The target is a DUF3892 domain-containing protein from an unclassified Flavobacterium.

Target sequence: MQKGKPKSAYLISGVWRDYGQVTHYAVHELYDPGVSGIRKFSKEKTIELVISSGLPFYTWEWNYDKGHFEMGEAIHAVHDHYLWTTSKNEMRKSLGHLISYSWLPDE

Starting antibody Fv, with heavy chain (HC) and light chain (LC) each numbered sequentially: VH: QVQLVQSGAEVKKPGASVKVSCKASGYTFTRFVTHWVRQAPGQGLEWMGEILPSIDKTNYNEKFKSRVTMTRDTSTSTVYMELSSLRSEDTAVYYCARWRDELGMDLWGQGTTVTVSS VL: DIQMTQSPSSLSASVGDRVTITCRASQGTYNLLAWYQQKPGKAPKLLIYSADTLHTGVPSRFSGSGSGTDFTFTISSLQPEDIATYYCQQLFSLPLTFGQGTKLEIK

Computed backbone of the complex, before any changes:
């Protein structure tokens, strides 16, 4: 299937929260042609990957009109604290628009 | 009640150390970064550093890095800032503040006055 | 380090006046900028975050705008209780840095 094709990006589709603070991210790997299933990474692990992996991160957003996920905005770390998105013109707030998984059982 | 309560005022001589405490209540303090900011008399706000209590990681302003130590005690929901080798210019009010993602410092302690004089 | 320059350093205005304070960053900070109010003898209080969003409980006469390097804080109709020093703060990179402050007085 994916023989000889390296991953080209990470994707984040959702968050877990406690007291309004993100605790975990739903992380996927992007490679041609596929996107991996969700990995629940801690906030700290995800930030480490954003800073050190050498690969770009994007949001992975559900398009309700088309009925599928699509690539969204670039993701960056705000120092060691949290992740946020950028747009072509200005930075947006952290990943608050993504699906919250905090109402679901862990794993 | 969501609050940060700091230890009382201190008077110190040059060369001494001071350790200021900041007790969090009404929230799970290990989920938030806690910052320290100081303000010399009649002057502006100066960021000293932060502690991420969930992983016991600190980031210090280079200006203070050789003299500042920030620690936490998760059992008492308390963070500490210790500044050593005090000088007269360290006379200031020292604040702790909770960092909330997206917002910044949305909750501040009442401040602790540290006076350094011979 | 990102340096924040506020203008003016001090300002006198009458009740009812429109007050404008500016803040300029030495490097782009996107919209990661907060405004604080500090009354004498008190800790600072968060008024505006993400450059333009009012914190809970802040009166609507306060507003903010801008992104990147140039930011504006406005009080639409000055009230007596607005006597304070106002600070901007960039939240983009460590060390976090504040503007030098703007002292606002009533004529």
């Amino acid at each position: 299937m994916q023989k000889g094709k390296p991953k080209s990006a990470y994707l984040i589709s959702g968050v877990w929260r406690d007291y309004g603070q993100v605790t975990h991210y739903a992380v996927h790997e992007l490679y041609d042609p596929g996107v991996s299933g969700i990995r629940k990474f801690s906030k700290e692990k995800t930030i480490e990957l954003v800073i050190s992996s050498g690969l770009p991160f994007y949001t992975w957003e559900w398009n309700y009109d088309k009925g599928h996920f699509e690539m969204g905005e670039a993701i960056h770390a705000v120092h060691d604290h949290y992740l946020w998105t950028t747009s072509k013109n200005e930075m947006r707030k952290s990943l608050g628009h993504l699906i919250s998984y905090s109402w679901l059982p862990d794993e | 009640q969501v609050q940060l309560v700091q230890s009382g005022a201190e008077v110190k001589k040059p060369g001494a150390s001071v350790k200021v405490s900041c007790k969090a209540s009404g929230y799970t303090f290990t989920r938030f970064v806690t910052h320290w900011v100081r303000q010399a008399p009649g002057q502006g706000l100066e960021w000293m550093g932060e502690i991420l209590p969930s992983i016991d990681k600190t980031n210090y302003n280079e200006k203070f890095k050789s003299r500042v130590t920030m620690t936490r005690d998760t059992s008492t929901s308390t963070v500490y800032m210790e500044l050593s080798s005090l000088r007269s210019e360290d006379t200031a009010v020292y604040y702790c503040a909770r960092w909330r993602d997206e917002l910044g410092m949305d909750l501040w302690g009442q401040g602790t006055t540290v006076t350094v004089s011979s | 380090d990102i340096q924040m320059t506020q203008s003016p350093s001090s300002l006198s205005a009458s009740v009812g006046d429109r007050v404008t304070i500016t803040c300029r960053a030495s490097q782009g900070t996107y919209n990661l900028l907060a405004w604080y109010q500090q009354k004498p003898g008190k800790a600072p209080k968060l008024l505006i975050y993400s450059a333009d969003t009012l914190h809970t409980g802040v009166p609507s006469r306060f507003s903010g705008s801008g992104s990147g390097t140039d930011f504006t804080f406005t009080i639409s109709s000055l009230q007596p209780e607005d006597i304070a020093t106002y600070y901007c703060q960039q939240l983009f990179s460590l060390p976090l840095t504040f503007g030098q402050g703007t002292k606002l007085e009533i004529k």

Every structure and binding verdict here comes from computation, and none has been measured.

## Trial 1: HC 101

How does HC Asp101→Glu compare with the starting design? It falls short in predicted affinity. Asp101, in CDR-H3, forms a salt bridge with target Lys43, hydrogen-bonds to Gln21 through its backbone and rests against Tyr82. Glutamate keeps the charge but reaches one carbon farther, which may disturb that fit, though the variant's placement is too uncertain to tell.

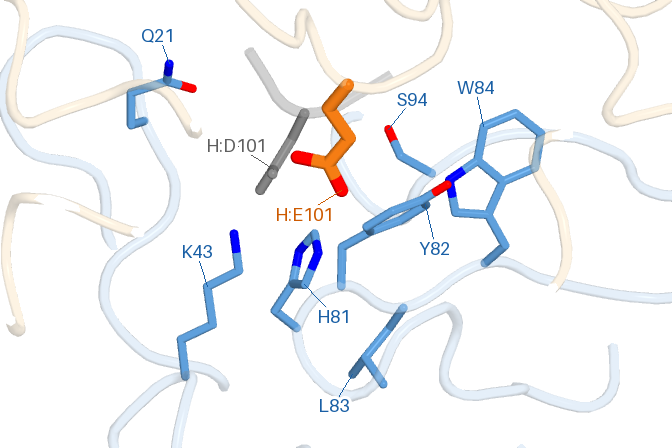
HC Asp101→Glu near target Gln21, Lys43 and Tyr82, with the old side chain gray, the new one orange and target residues blue. These views use one predicted model apiece and draw its polar contacts as dashes; some don't hold up in repeat predictions, and the text doesn't count them.

## Trial 2: HC 31 and 52

HC Arg31→Tyr/Leu52→Tyr: keep or toss? Keep; predicted binding improves, making this the best design so far. In CDR-H1, Tyr31 gives up arginine's salt bridge to target Asp18, but lies against Asp18 and Thr23 and gains a backbone hydrogen bond to Gln21. In CDR-H2, where leucine only grazed target Asp80 and His81, Tyr52 reaches Asp80 and hydrogen-bonds to its backbone. Either swap, or both, could be responsible.

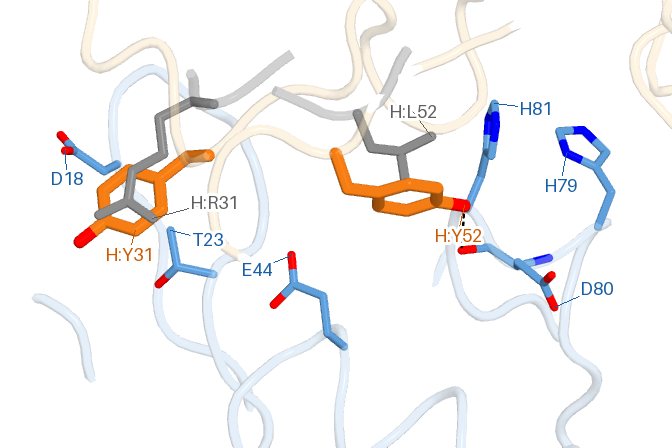
HC Arg31→Tyr/Leu52→Tyr with target Asp18, Thr23, Asp80 and His81.

## Trial 3: HC 101 and 102, LC 92

Is HC Asp101→Glu/Glu102→Tyr/LC Phe92→Leu tolerated? No, predicted affinity drops. The swaps alter the Lys43 salt bridge's partner, replace a glutamate that hydrogen-bonds to target Ser94, and shrink a CDR-L3 residue that skims target Val78 and His79. No reliable binding geometry emerges, and the blame can't be divided.

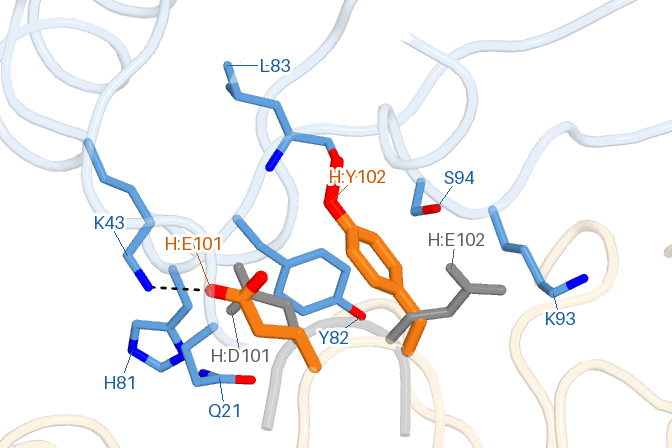
HC Asp101→Glu/Glu102→Tyr among target Gln21, Lys43, Tyr82 and Ser94.

## Trial 4: HC 101

Does HC Asp101→Glu alone undermine the best design so far? Yes, modelled binding weakens. Glu101 keeps the salt bridge to target Lys43 and the backbone bond to Gln21, but loses aspartate's other Gln21 contacts. HC Tyr31 also loses its bond to Gln21, and HC Thr28 and Phe32 part from target Tyr19. In this setting, the longer side chain may shift CDR-H1 off its patch.

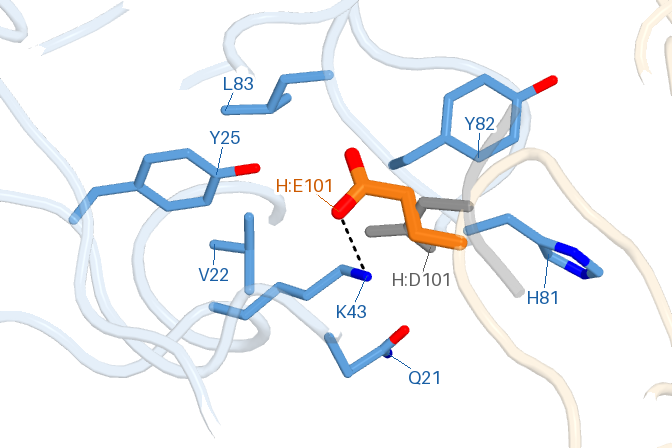
HC Asp101→Glu beside target Gln21, Val22, Lys43 and Tyr82.

## Trial 5: HC 101 and 102

How does HC Asp101→Glu/Glu102→Tyr measure up? It falls far short in predicted affinity, with no dependable structure. Glu101 alone cost less, so Tyr102 appears to add to the damage. Its bulky ring may fit poorly where Glu102 lay against target Tyr82 and bonded to Ser94.

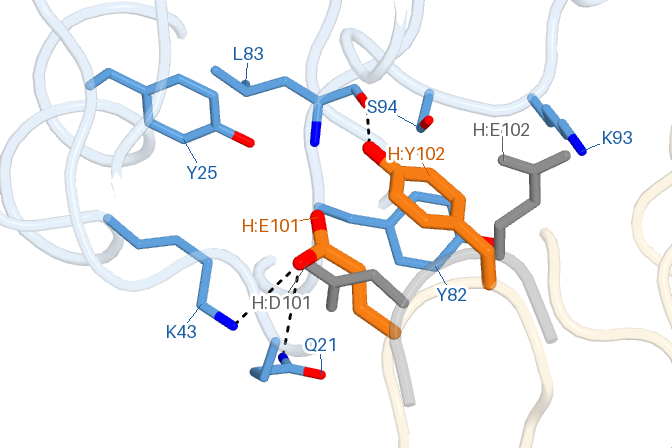
HC Asp101→Glu/Glu102→Tyr with target Lys43, Tyr82, Lys93 and Ser94.

## Trial 6: HC 32 and 101, LC 92

Keep or toss HC Phe32→Asn/Asp101→Glu/LC Phe92→Leu? Toss; computed binding worsens. Phe32 sets its ring against target Tyr19 and Gln21, a surface that small, polar asparagine would probably cover less well. But the variant's position is unresolved, and Glu101 already hurts this design by itself.

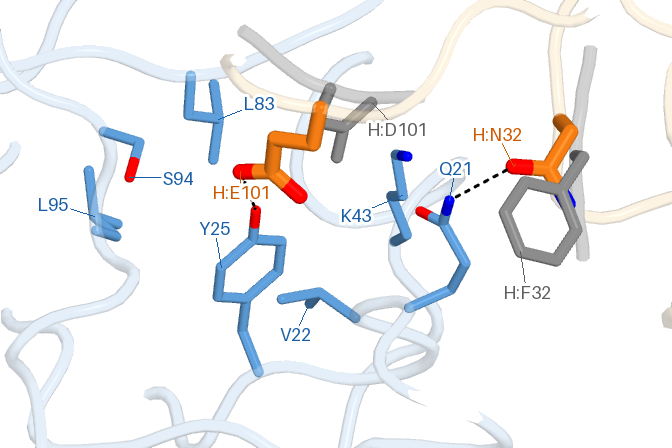
HC Phe32→Asn/Asp101→Glu near target Gln21, Val22 and Lys43.

## Trial 7: LC 94

Can the design take LC Leu94→Phe without losing affinity? No, the prediction is weaker. Leu94, in CDR-L3, nestles against target His79. A larger, stiffer ring may not fit there, although the modelled complex is too uncertain to show a clash.

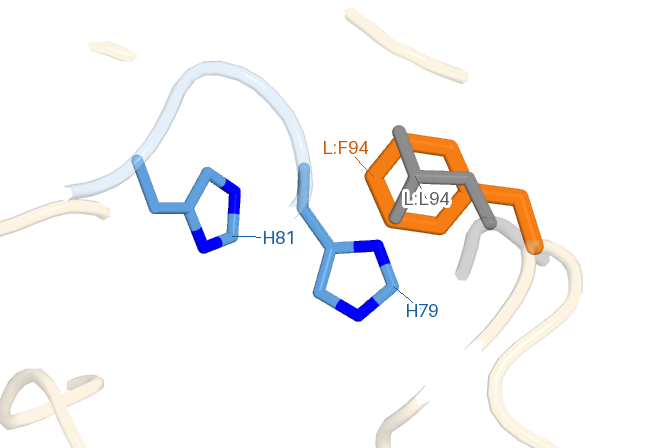
LC Leu94→Phe beside target His79 and His81.

## Trial 8: HC 54 and 99, LC 30

Does HC Ser54→Lys/Trp99→Met/LC Tyr30→Ser undercut what already works? No, it builds on it: predicted binding improves, and all three swaps carry forward. In CDR-H2, Lys54 turns serine's hydrogen bond with target Glu44 into a salt bridge. In CDR-L1, Ser30 trades tyrosine's contacts with target Trp84, Glu90 and Arg92 for a hydrogen bond to the Met91 backbone.

Met99, in CDR-H3, gives up tryptophan's hold on target His79, His81 and Tyr82 and only brushes the surface. Meanwhile HC Asp101 gains a bond to the backbone of target Val22. Shedding two large rings may let the loops settle differently, but no single swap can claim the gain.

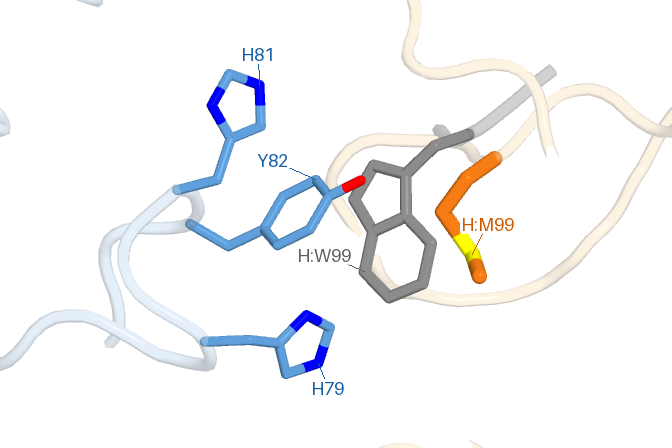
HC Trp99→Met with target His79, His81 and Tyr82.

## Trial 9: LC 50

How does LC Ser50→Asp compare with the best design so far? Its predicted affinity is far lower, and its placement is unreliable. Ser50, in CDR-L2, makes only glancing contact with target Trp84, too little to explain the loss. One possibility is that a negative charge is costly to bury beside that ring.

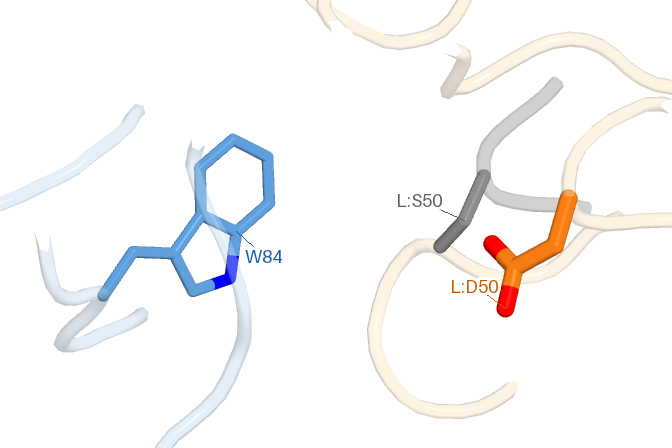
LC Ser50→Asp next to target Trp84.

## Trial 10: HC 101

HC Asp101→Met: keep or toss? Toss; modelled binding gets much worse. Asp101 now links target Gln21, Val22 and Lys43. Uncharged methionine cannot form the salt bridge, and the variant finds no trustworthy fit. The acidic group probably anchors this loop.

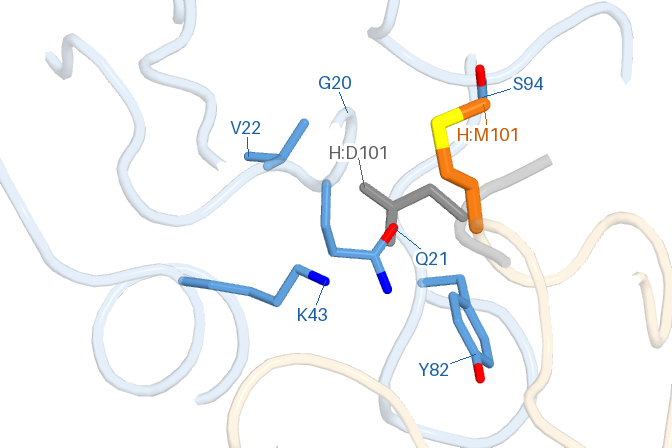
HC Asp101→Met, overlaid on the earlier design's pose, with target Gln21, Val22 and Lys43.

## Trial 11: HC 54 and 99

Is HC Lys54→Ser/Met99→Ala tolerated? No, predicted affinity falls sharply, and the binding geometry is left in doubt. Serine forfeits the salt bridge to target Glu44, while alanine may leave a hollow where Met99 sat loosely by target Gln21 and Tyr82. Their separate costs are unknown.

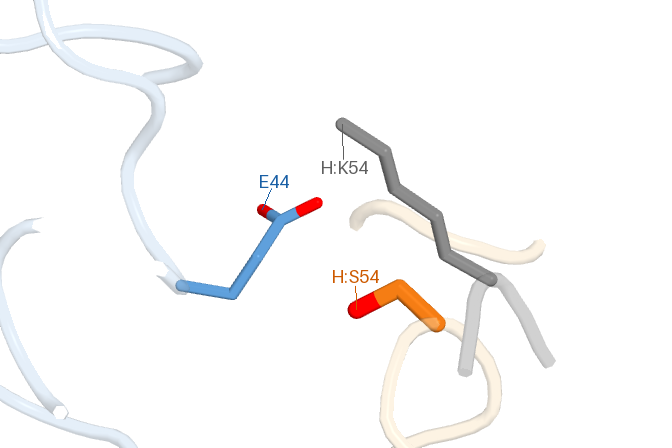
HC Lys54→Ser beside target Glu44.

## Trial 12: LC 50 and 96

Does LC Ser50→Glu/Leu96→Tyr undermine the best design so far? Yes, the predicted loss is large. The original residues lie just within reach of target Trp84 and His79, respectively, and their replacements can't be placed with confidence. A second acid at LC 50 echoes trial 9, though the added bulk of Tyr96 could also matter.

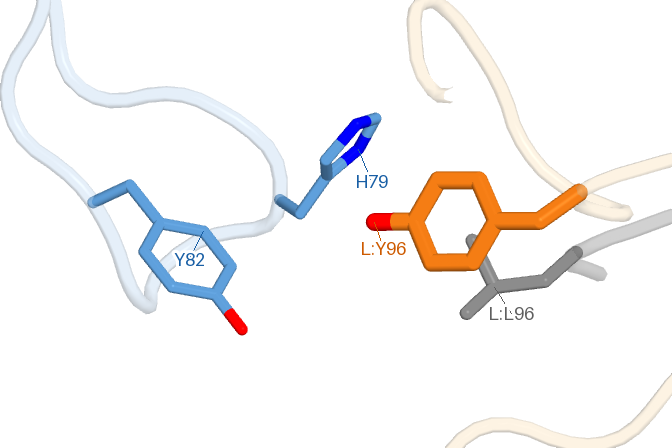
LC Leu96→Tyr near target His79 and Tyr82.

## Trial 13: HC 100, LC 30 and 96

Where does HC Arg100→Leu/LC Ser30→Lys/Leu96→Trp stand? Below the best design so far in computed affinity. Leu100, like the arginine before it, hardly engages the target. Trp96 gains contact with target His79 and Tyr82, but Lys30 loses serine's hydrogen bond to the Met91 backbone. Bonds from HC Tyr31 to target Gln21 and from LC Asn31 to target Arg92 also disappear, perhaps outweighing the added surface.

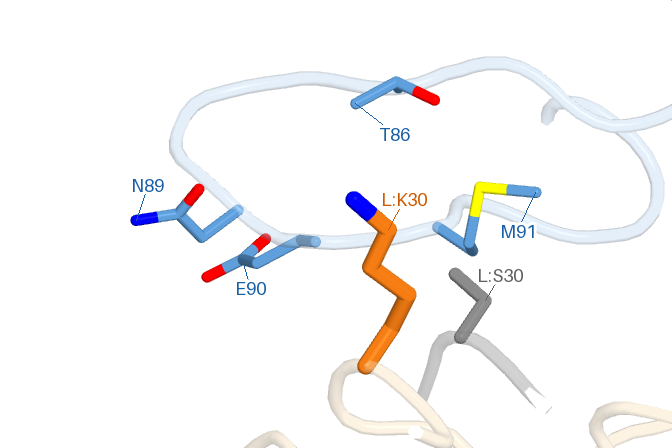
LC Ser30→Lys with target Thr86, Glu90 and Met91.

## Trial 14: HC 103, LC 91

Is HC Leu103→Lys/LC Leu91→Ile one to keep or toss? Toss; binding is predicted to weaken. Leu103, in CDR-H3, sits against the rings of target Tyr82 and Trp84, whereas lysine makes no lasting contact. Ile91 preserves the backbone hydrogen bond to target His79. The lost hydrophobic contact is the likelier cause, though neither swap is tested alone.

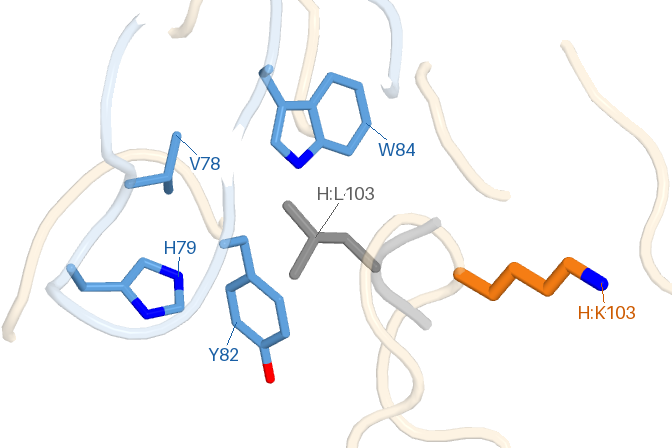
HC Leu103→Lys near target Tyr82 and Trp84.

## Trial 15: HC 31

Is HC Tyr31→Ile tolerated without loss of affinity? Yes, and predicted affinity even improves, so the swap stays. Isoleucine keeps tyrosine's contacts with target Asp18, Gln21 and Thr23, including the backbone bond. The gains appear elsewhere: HC Thr28 hydrogen-bonds to target Asp18, HC Phe32 meets Tyr19, and HC Glu50 bonds to His81. A more compact side chain may let CDR-H1 sit closer.

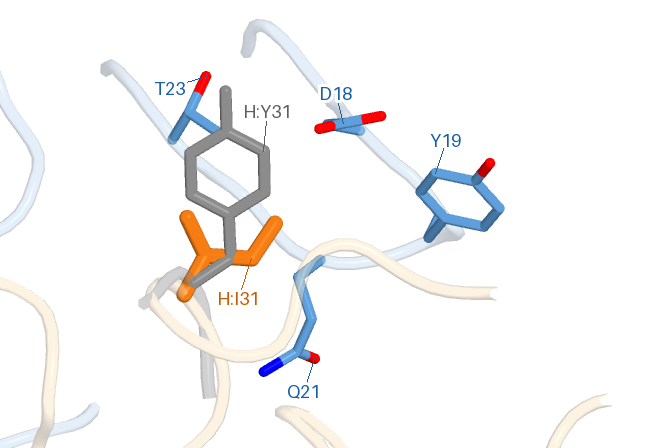
HC Tyr31→Ile among target Asp18, Tyr19, Gln21 and Thr23.

## Trial 16: HC 101, LC 31

Does HC Asp101→Glu/LC Asn31→Lys set the design back? No, predicted binding improves, and both swaps are kept. Glu101 retains aspartate's links to target Gln21, Val22 and Lys43 and adds another hydrogen bond to Gln21. Lys31, in CDR-L1, loses asparagine's bond to the target Arg92 backbone and only skims Met91. HC Asn59 gains a bond to target Asp80.

Glu101 hurt earlier designs, so the intervening swaps may have made room for it. With Lys31 arriving alongside, its own contribution remains unknown.

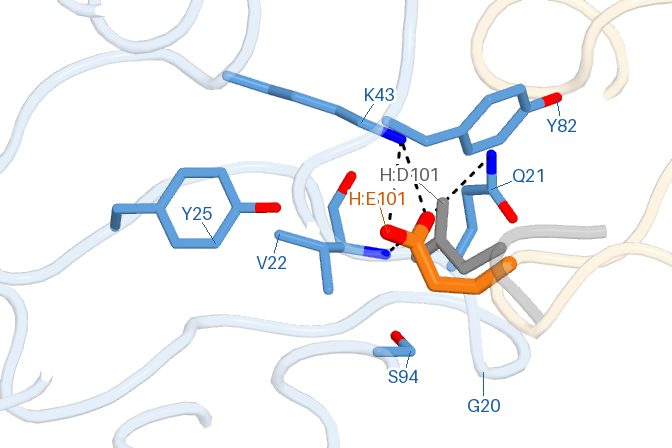
HC Asp101→Glu with target Gln21, Val22, Lys43 and Tyr82.

## What this target wants

The trial 16 design is the best overall, with a confidently modelled interface and far better predicted binding than the start. It carries HC Arg31→Ile/Leu52→Tyr/Ser54→Lys/Trp99→Met/Asp101→Glu and LC Tyr30→Ser/Asn31→Lys.

Final sequence: VH: QVQLVQSGAEVKKPGASVKVSCKASGYTFTIFVTHWVRQAPGQGLEWMGEIYPKIDKTNYNEKFKSRVTMTRDTSTSTVYMELSSLRSEDTAVYYCARMREELGMDLWGQGTTVTVSS VL: DIQMTQSPSSLSASVGDRVTITCRASQGTSKLLAWYQQKPGKAPKLLIYSADTLHTGVPSRFSGSGSGTDFTFTISSLQPEDIATYYCQQLFSLPLTFGQGTKLEIK

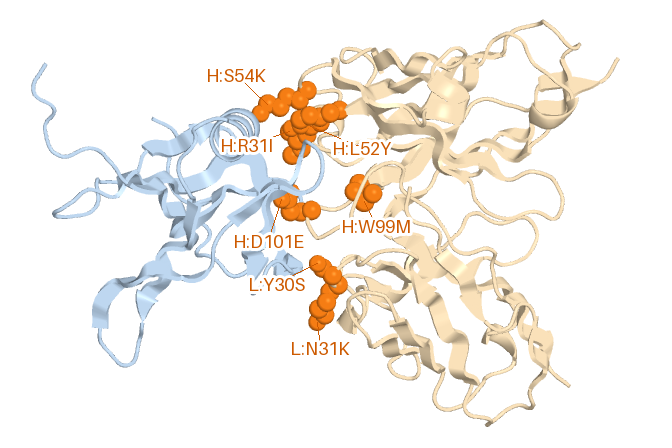
The final complex, with the target pale blue, the binder pale orange and side chains that differ from the start as orange spheres.

The predictions favor an acid at HC 101, facing target Lys43 and Gln21, with the choice of Asp or Glu depending on the rest of the design. In CDR-H1, they favor compact, hydrophobic Ile31 against target Asp18 and Thr23, with Phe32 against Tyr19. In the best model's CDR-H2, Lys54 and Tyr52 meet target Glu44 while Lys57 and Asn59 hold Asp80, though none is tested alone.

The favored designs also keep leucines at HC 103 and LC 32 against target Trp84, and at LC 94 against His79. Small, polar LC Ser30 bonds to target Glu90 and Met91.

The predictions argue against methionine at HC 101, an acid at LC 50 and phenylalanine at LC 94. Less firmly, since they come in combinations, they discourage tyrosine at HC 102, lysine at HC 103, large rings at LC 96, and shrinking HC 54 and 99 together.